# Interface substitutions in a minibinder against a peptidyl-prolyl isomerase

The target was a peptidyl-prolyl cis-trans isomerase from the FCB group of bacteria.

Target sequence: MGNAPSLVLETTRGTVTLQLLTAEAPLTVQTVARLALDGHYDGVPFHRVLPNFMAQTGDIVARDGTGEPGFTIRTELTQLPFEAGVVGMANLGSLDSENSQFFITHSRQPHLARGFTAFGWVSSGMDVVDLLEPLDAILSATVVPG

Starting 70-residue minibinder: MEKIFEGSMKKLEELLKEYEEEKDEYIKIVFLFILDHVYLVLKKKGKDKIAKKYLKKVKKLYKKFEKIEQ

Modelled complex:
């Protein structure tokens, strides 16, 4: 079996590379990678950035956090703690409500793991993540084999 | 709509119980993180009436954090 893929986000603020956790969150990784390969994240803003907490993006429909792309996936709770630079799948406060939106933590958030899928971590570009603001956007999202 | 509303309220009540036990301020951050997202979805998909009902209920729950802190 090959190594887990990376997701390279070219953003308006710079490049962020995410190491994806296929073994831990296979459905989430598959979904996000497929959306990226099909170009669905291109031009999608970081619509919600809460300083010292996280930057959120991935609303491929409405681009403002309210979009519903017509599917949901299972929540895949893992043993990965939400340290700084962990990638989590957004949801509506209930399990199995995730679809396309994800967030990257700015700092350690020990209670997120109880209800959010952690599916990757920032392998490079954490300085870019720390600078993201709501007007920033994903310019392209490229899946790189491991 | 009712699934989103009720599912969110159940989780927010769970977070309040966790706060009662742990007194960890990180729990409040997660509470606000969830309610903000859900409120926007309810407002867009529902009528203002449904979103206002949600916010009213959530405000009552949030006030309970203050009581626990005492």
């Amino acid at each position: 079996m090959g190594n887990a893929p990376s997701l390279v986000l070219e953003t308006t603020r710079g490049t962020v590379t995410l190491q994806l956790l296929t073994a831990e969150a296979p459905l989430t990784v598959q979904t996000v990678a497929r959306l990226a390969l099909d170009g669905h994240y291109d031009g999608v803003p970081f619509h919600r950035v809460l300083p010292n907490f996280m930057a959120q993006t991935g609303d491929i429909v409405a681009r403002d956090g309210t979009g519903e792309p017509g599917f949901t996936i299972r929540t895949e709770l893992t043993q990965l703690p939400f340290e700084a630079g962990v990638v989590g799948m957004a949801n509506l406060g209930s399990l199995d409500s995730e679809n396309s939106q994800f967030f990257i933590t700015h700092s350690r958030q020990p209670h997120l793991a109880r209800g959010f899928t952690a599916f990757g971590w920032v392998s490079s570009g954490m300085d870019v993540v720390d600078l993201l603001e709501p007007l920033d956007a994903i310019l392209s999202a490229t899946v790189v084999p491991g | 709509m009712e699934k989103i509303f009720e599912g969110s309220m159940k989780k927010l009540e769970e977070l309040l119980k966790e706060y009662e036990e742990e007194k960890d301020e990180y729990i409040k951050i997660v509470f606000l993180f969830i309610l903000d997202h859900v409120y926007l979805v309810l407002k867009k998909k529902g009528k203002d009436k449904i979103a206002k009902k949600y916010l009213k209920k959530v405000k009552k729950l949030y006030k309970k954090f203050e009581k626990i802190e005492q």

The target site comprised a hydrophobic pocket (Phe53, Met54, Phe103, Leu112 and Phe116) bordered by Arg48, with further surfaces at Asp64–Glu68, Asn91–Ser97 and Gln109–Arg114. Helix 2 of the starting binder lay across this site and placed Phe33 in the pocket, while helix 1 touched target Leu92, Gly93 and Arg114.

All structures and changes in binding were computed, not measured in the laboratory. Each design was made from, and compared with, the best one so far, termed the working design.

## 1. I27Y, I34F and V41M

With I27Y, I34F and V41M included, the binder was predicted to fall far short of the starting design. On helix 2, Ile27 had rested against target His111, Ile34 against target Gly93 and Phe116, and Val41 against target Thr66. The larger replacements may have crowded this face, but no reliable pose emerged to show it. None was kept.

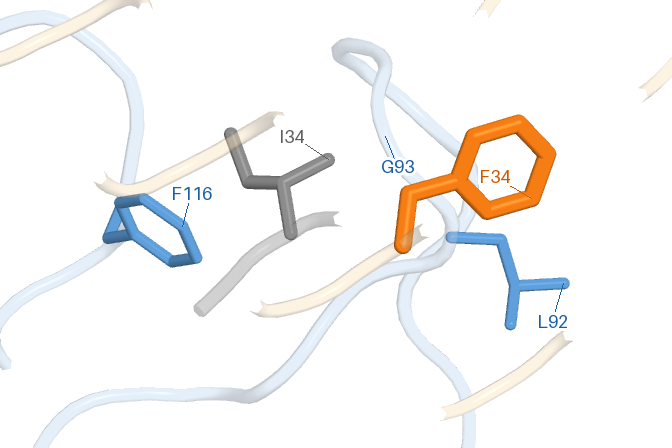
I34F beside target Leu92, Gly93 and Phe116, with the old side chain gray, the new one orange and target residues blue. Only one of the repeated predictions is pictured each time, with dashes for its possible hydrogen bonds; the text counts only contacts that most of the models share.

## 2. I4V, Y26D and I34F

I4V, Y26D and I34F were of interest because they greatly impaired predicted binding. Binder Tyr26 had covered target Gln109, Pro110 and His111, whereas Asp26 only grazed the last two. Binder Glu22 also lost its salt bridge to target Arg114. Phe34 added contact with target Leu92, and binder Val4 and Ser8 gained hydrogen bonds, but these apparently did not compensate. The starting design was retained.

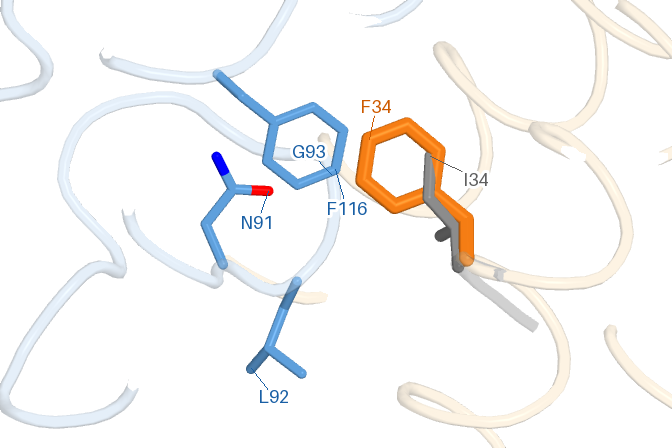
I34F with target Asn91, Leu92, Gly93 and Phe116.

## 3. Y26L

The Y26L variant was predicted to bind the target better. Near the start of helix 2, Leu26 kept only target Pro110 among the tyrosine's partners, while binder Glu18 gained packing against target Arg114. A compact aliphatic side chain may suit the nonpolar proline ring, although the contacts did not fully explain the gain. This became the working design.

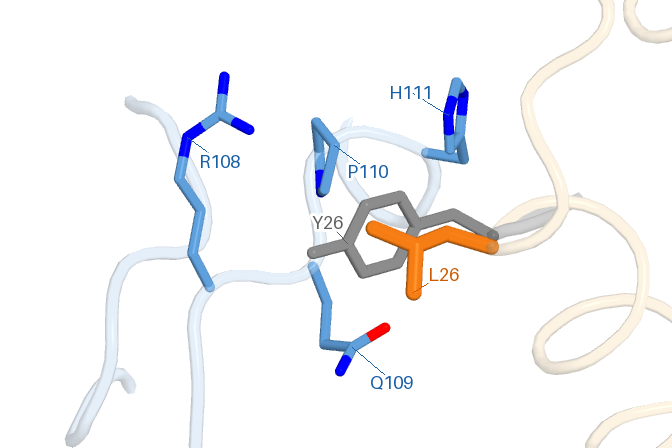
Y26L with target Gln109, Pro110 and His111.

## 4. K11M, E22I and L26H

Carrying K11M, E22I and L26H, the binder was expected to underperform the working design by a wide margin. On helix 1, Met11 kept the lysine's contact with target Gly93 and added Ser94 and Gly115. However, Ile22 could not form the salt bridge to target Arg114, and His26 gave up the packing on target Pro110. Either loss may have outweighed the gains, and the set was dropped.

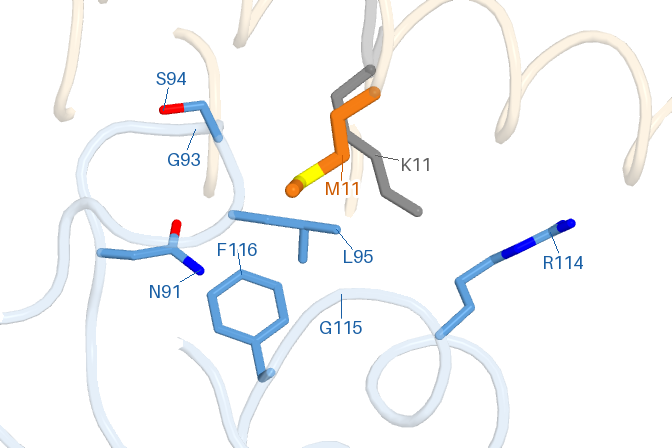
K11M with target Gly93, Ser94 and Gly115.

## 5. V30T

V30T was informative because it weakened predicted binding on its own. Val30, on helix 2, had touched target His111 and Leu112, but Thr30 reached only His111. Threonine resembles valine in shape but has a hydroxyl in place of a methyl, suggesting that this surface preferred a nonpolar partner. Valine was retained.

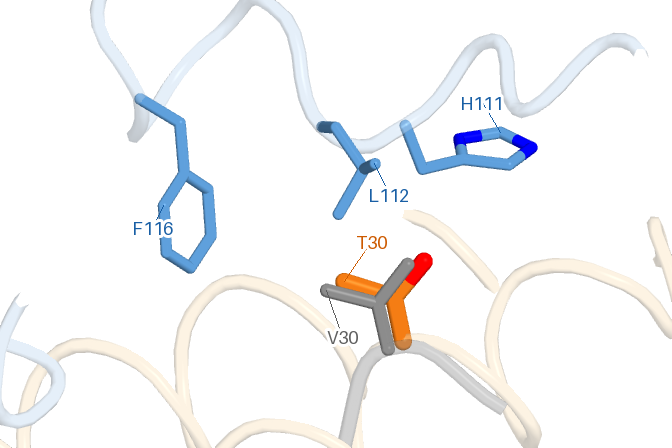
V30T with target His111, Leu112 and Phe116.

## 6. S8N

The S8N variant was computed to bind far worse and was discarded. Ser8, on helix 1, had only brushed target Leu92 and Gly93. There may have been too little room for an amide so near the target backbone, but the variant could not be placed reliably enough to tell.

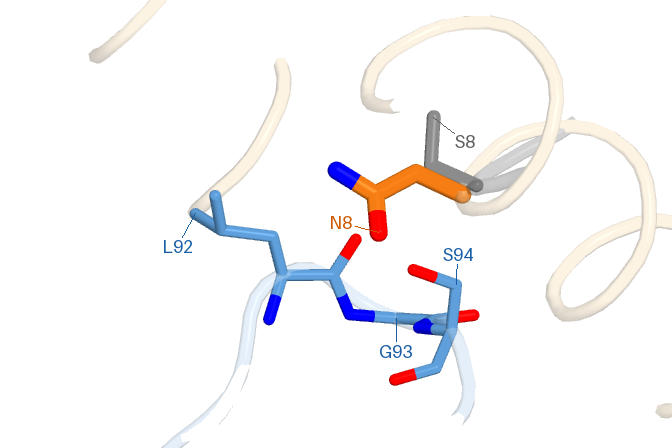
S8N laid onto the earlier design's pose, with target Leu92, Gly93 and Ser94.

## 7. G7N, V30R and I34Y

With G7N, V30R and I34Y present, the binder was predicted to trail far behind the working design. Binder Gly7 had skimmed target Gly93 and Ser94, while Val30 and Ile34 had met the pocket's rim at target Leu112 and Phe116, respectively. Charge and bulk plausibly suited that rim poorly, though no dependable complex was obtained. All three were dropped.

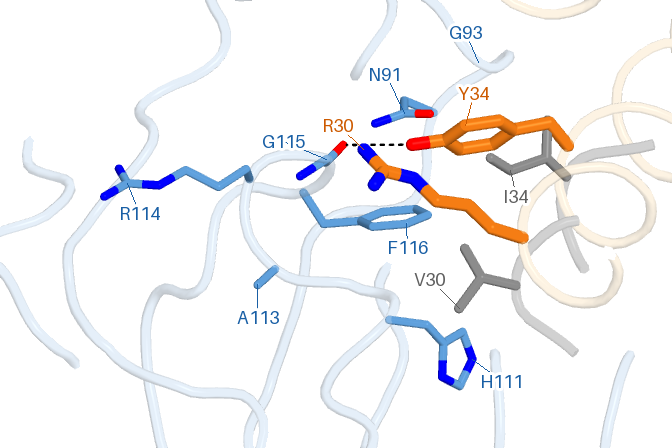
V30R and I34Y with target Gly93, His111 and Phe116.

## 8. G7N, L26S and H37N

G7N, L26S and H37N merited attention because they sharply reduced modelled binding. Asn7 packed against target Ser94, but Ser26 made only glancing contact with target Pro110. On helix 2, His37 had hydrogen-bonded to the target backbone at Gly65 and Asn91 and touched Leu92. Asn37 kept only the Asn91 bond and added one to target Arg48. The loss could not be assigned to one substitution, and none was kept.

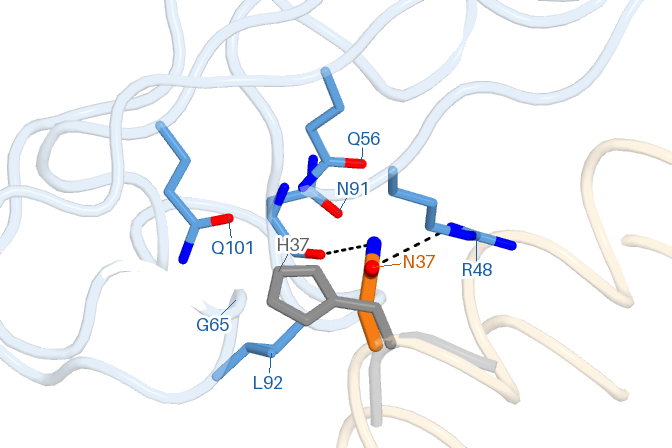
H37N with target Arg48, Gly65 and Asn91.

## 9. E18M, I27M and F33M

The variant with E18M, I27M and F33M was expected to bind much more weakly and was set aside. Binder Glu18 had bonded to target His111 and Arg114, Ile27 had leaned on that histidine, and Phe33 had filled the pocket. Flexible methionine may have been a poor substitute for a ring among the target's phenylalanines, but the pose was unresolved and the causes inseparable.

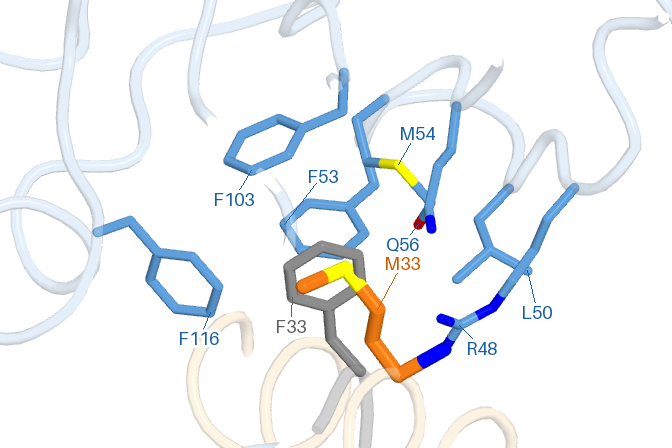
F33M with target Arg48, Phe53, Met54, Phe103 and Phe116.

## 10. D24L, L26Q and I27L

When D24L, L26Q and I27L were included, predicted binding fell far below that of the working design. Asp24, in the binder's connecting loop, had hydrogen-bonded to target His111, while Leu26 and Ile27 had covered target Pro110 and His111. Removing the carboxylate and making position 26 polar may have undone this patch, although no trustworthy pose was found. The set was rejected.

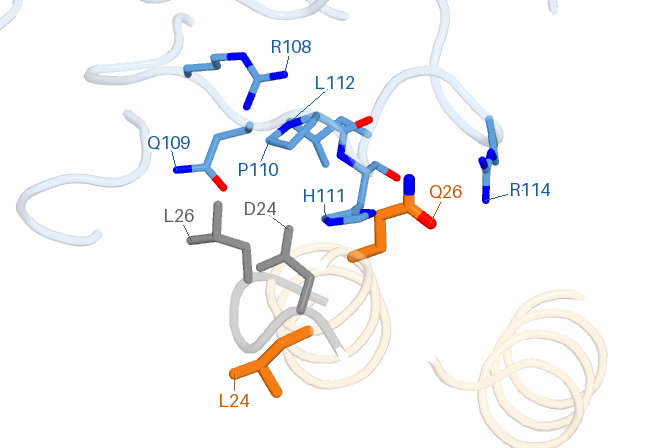
L26Q and D24L laid onto the earlier design's pose, with target Pro110 and His111.

## 11. I4N, E18W and V38W

I4N, E18W and V38W were notable for severely impairing predicted binding, and were not kept. Binder Ile4 and Val38 had both contacted target Leu92, and Glu18 had paired with target Arg114. Polarity or bulk beside that leucine could have been responsible, as could the change at position 18. The uncertain pose left this open.

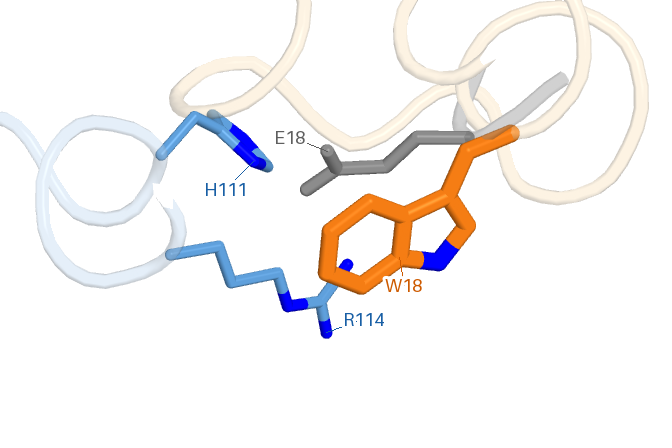
E18W laid onto the earlier design's pose, with target His111 and Arg114.

## 12. E22R, F33M and I34D

The variant with E22R, F33M and I34D was predicted to bind far worse and was discarded. E22R reversed the charge facing target Arg114, F33M removed the ring from the pocket, and I34D put a carboxylate where isoleucine had met target Gly93 and Phe116. Each was plausibly unfavorable, but no well-defined complex resulted.

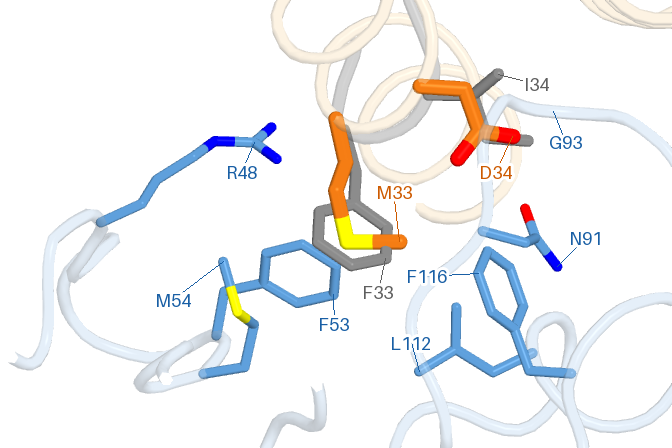
F33M and I34D with target Phe53, Met54, Gly93 and Phe116.

## 13. E18Y and H37Q

With E18Y and H37Q included, the binder was predicted to outbind the working design. Gln37 kept the histidine's hydrogen bond to the backbone of target Gly65 and gained one to Arg48, while releasing Asn91 and Leu92. Glutamine's extra methylene may have allowed a span that asparagine had not made. Tyr18 gave up the bonds to target His111 and Arg114, while binder Ile4 and Ser8 gained hydrogen bonds to target Ser94 and Leu92, respectively. Neither substitution was tested alone, and both were carried forward.

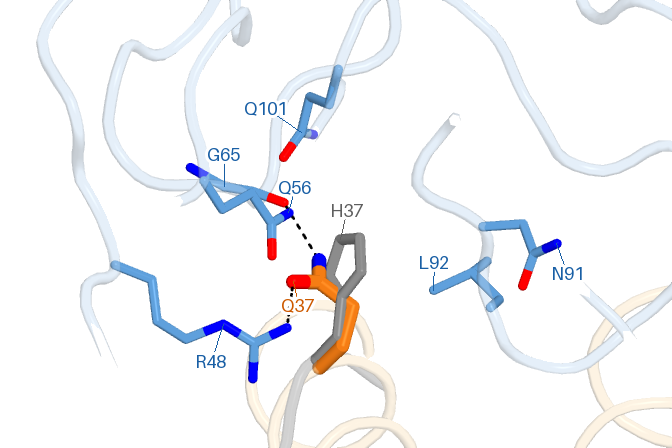
H37Q with target Arg48, Gly65 and Asn91.

## 14. F33V

F33V was instructive because it alone caused a large drop in predicted binding. Binder Phe33 had contacted target Arg48, Phe53, Met54, Phe103, Leu112 and Phe116, and the variant had no credible placement. Valine was probably too short to fill the pocket. Together with the methionine variants, this suggested a need for the ring, which was retained.

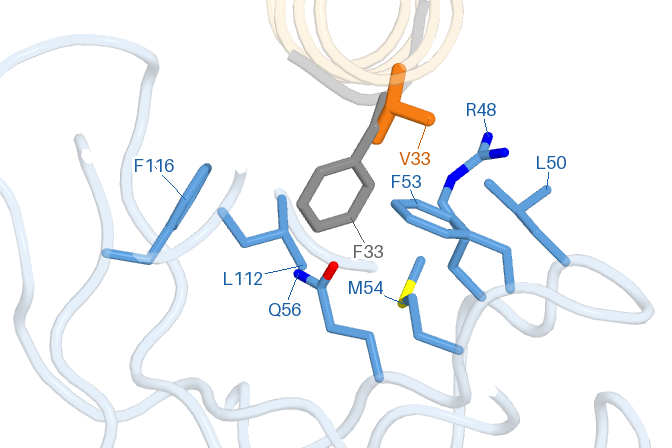
F33V with target Arg48, Phe53, Met54, Leu112 and Phe116.

## 15. I4F, S8A and K11R

The variant with I4F, S8A and K11R was computed to bind better and became the working design. Ile4 had engaged target Leu92, Ser94 and Ser97, whereas Phe4 lay against Asp96 and Ser97. Ala8 exchanged serine's hydrogen bond for packing on target Gly93, which Arg11, unlike the lysine, only grazed. Helix 1 may have fitted this loop more closely, although no single substitution could be credited.

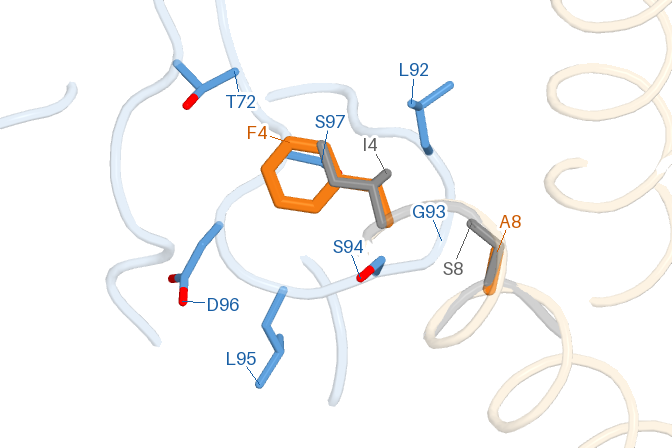
I4F and S8A with target Gly93, Asp96 and Ser97.

## 16. M1F and F4W

Bearing M1F and F4W, the binder was expected to underperform the working design. N-terminal Met1 had touched target Leu92, but Phe1 found no stable partner. Trp4 lost target Asp96, kept Ser97 and added Thr72, Leu92 and a backbone hydrogen bond to Ser94. These wider contacts did not explain the decline, which may have reflected the loss of Met1. Neither substitution was kept.

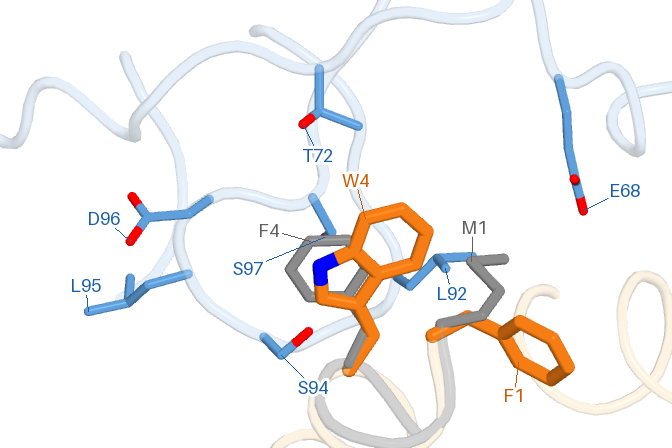
F4W and M1F with target Thr72, Leu92, Ser94 and Ser97.

## Final design and target preferences

Design 15 was the best overall. It carried I4F, S8A, K11R, E18Y, Y26L and H37Q, had a confidently modelled interface, and was predicted to bind far better than the starting design.

Final sequence: MEKFFEGAMKRLEELLKYYEEEKDELIKIVFLFILDQVYLVLKKKGKDKIAKKYLKKVKKLYKKFEKIEQ

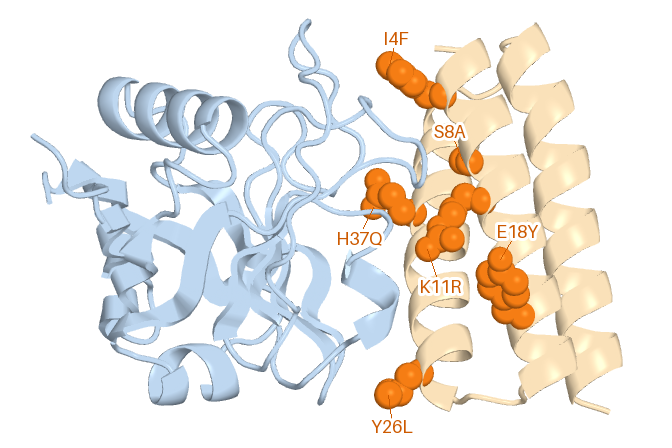
The final complex, with the target pale blue, the binder pale orange and side chains that differ from the start as orange spheres.

The predictions favored a helix that placed an aromatic ring, Phe33, in the target's pocket and flanked it with aliphatic side chains: Leu26 on target Pro110, Val30 on His111 and Leu112, and Ile34 on Gly93 and Phe116. Single substitutions supported the choices at 26, 30 and 33, whereas position 34 was changed only in combinations.

Around this core, the favored binder offered hydrogen bonds from Asp24 to target His111 and from Gln37 to the backbone of target Gly65. Its Lys44 and Lys45, never varied, formed salt bridges with target Asp64 and Glu68. On helix 1, the predictions favored a small residue at position 8 and, less certainly, phenylalanine at 4.

They disfavored a small side chain at binder position 33, polarity at 30 and a larger polar residue at 8. Combined substitutions also argued, more tentatively, against polar residues at 26 and added bulk or charge at 34.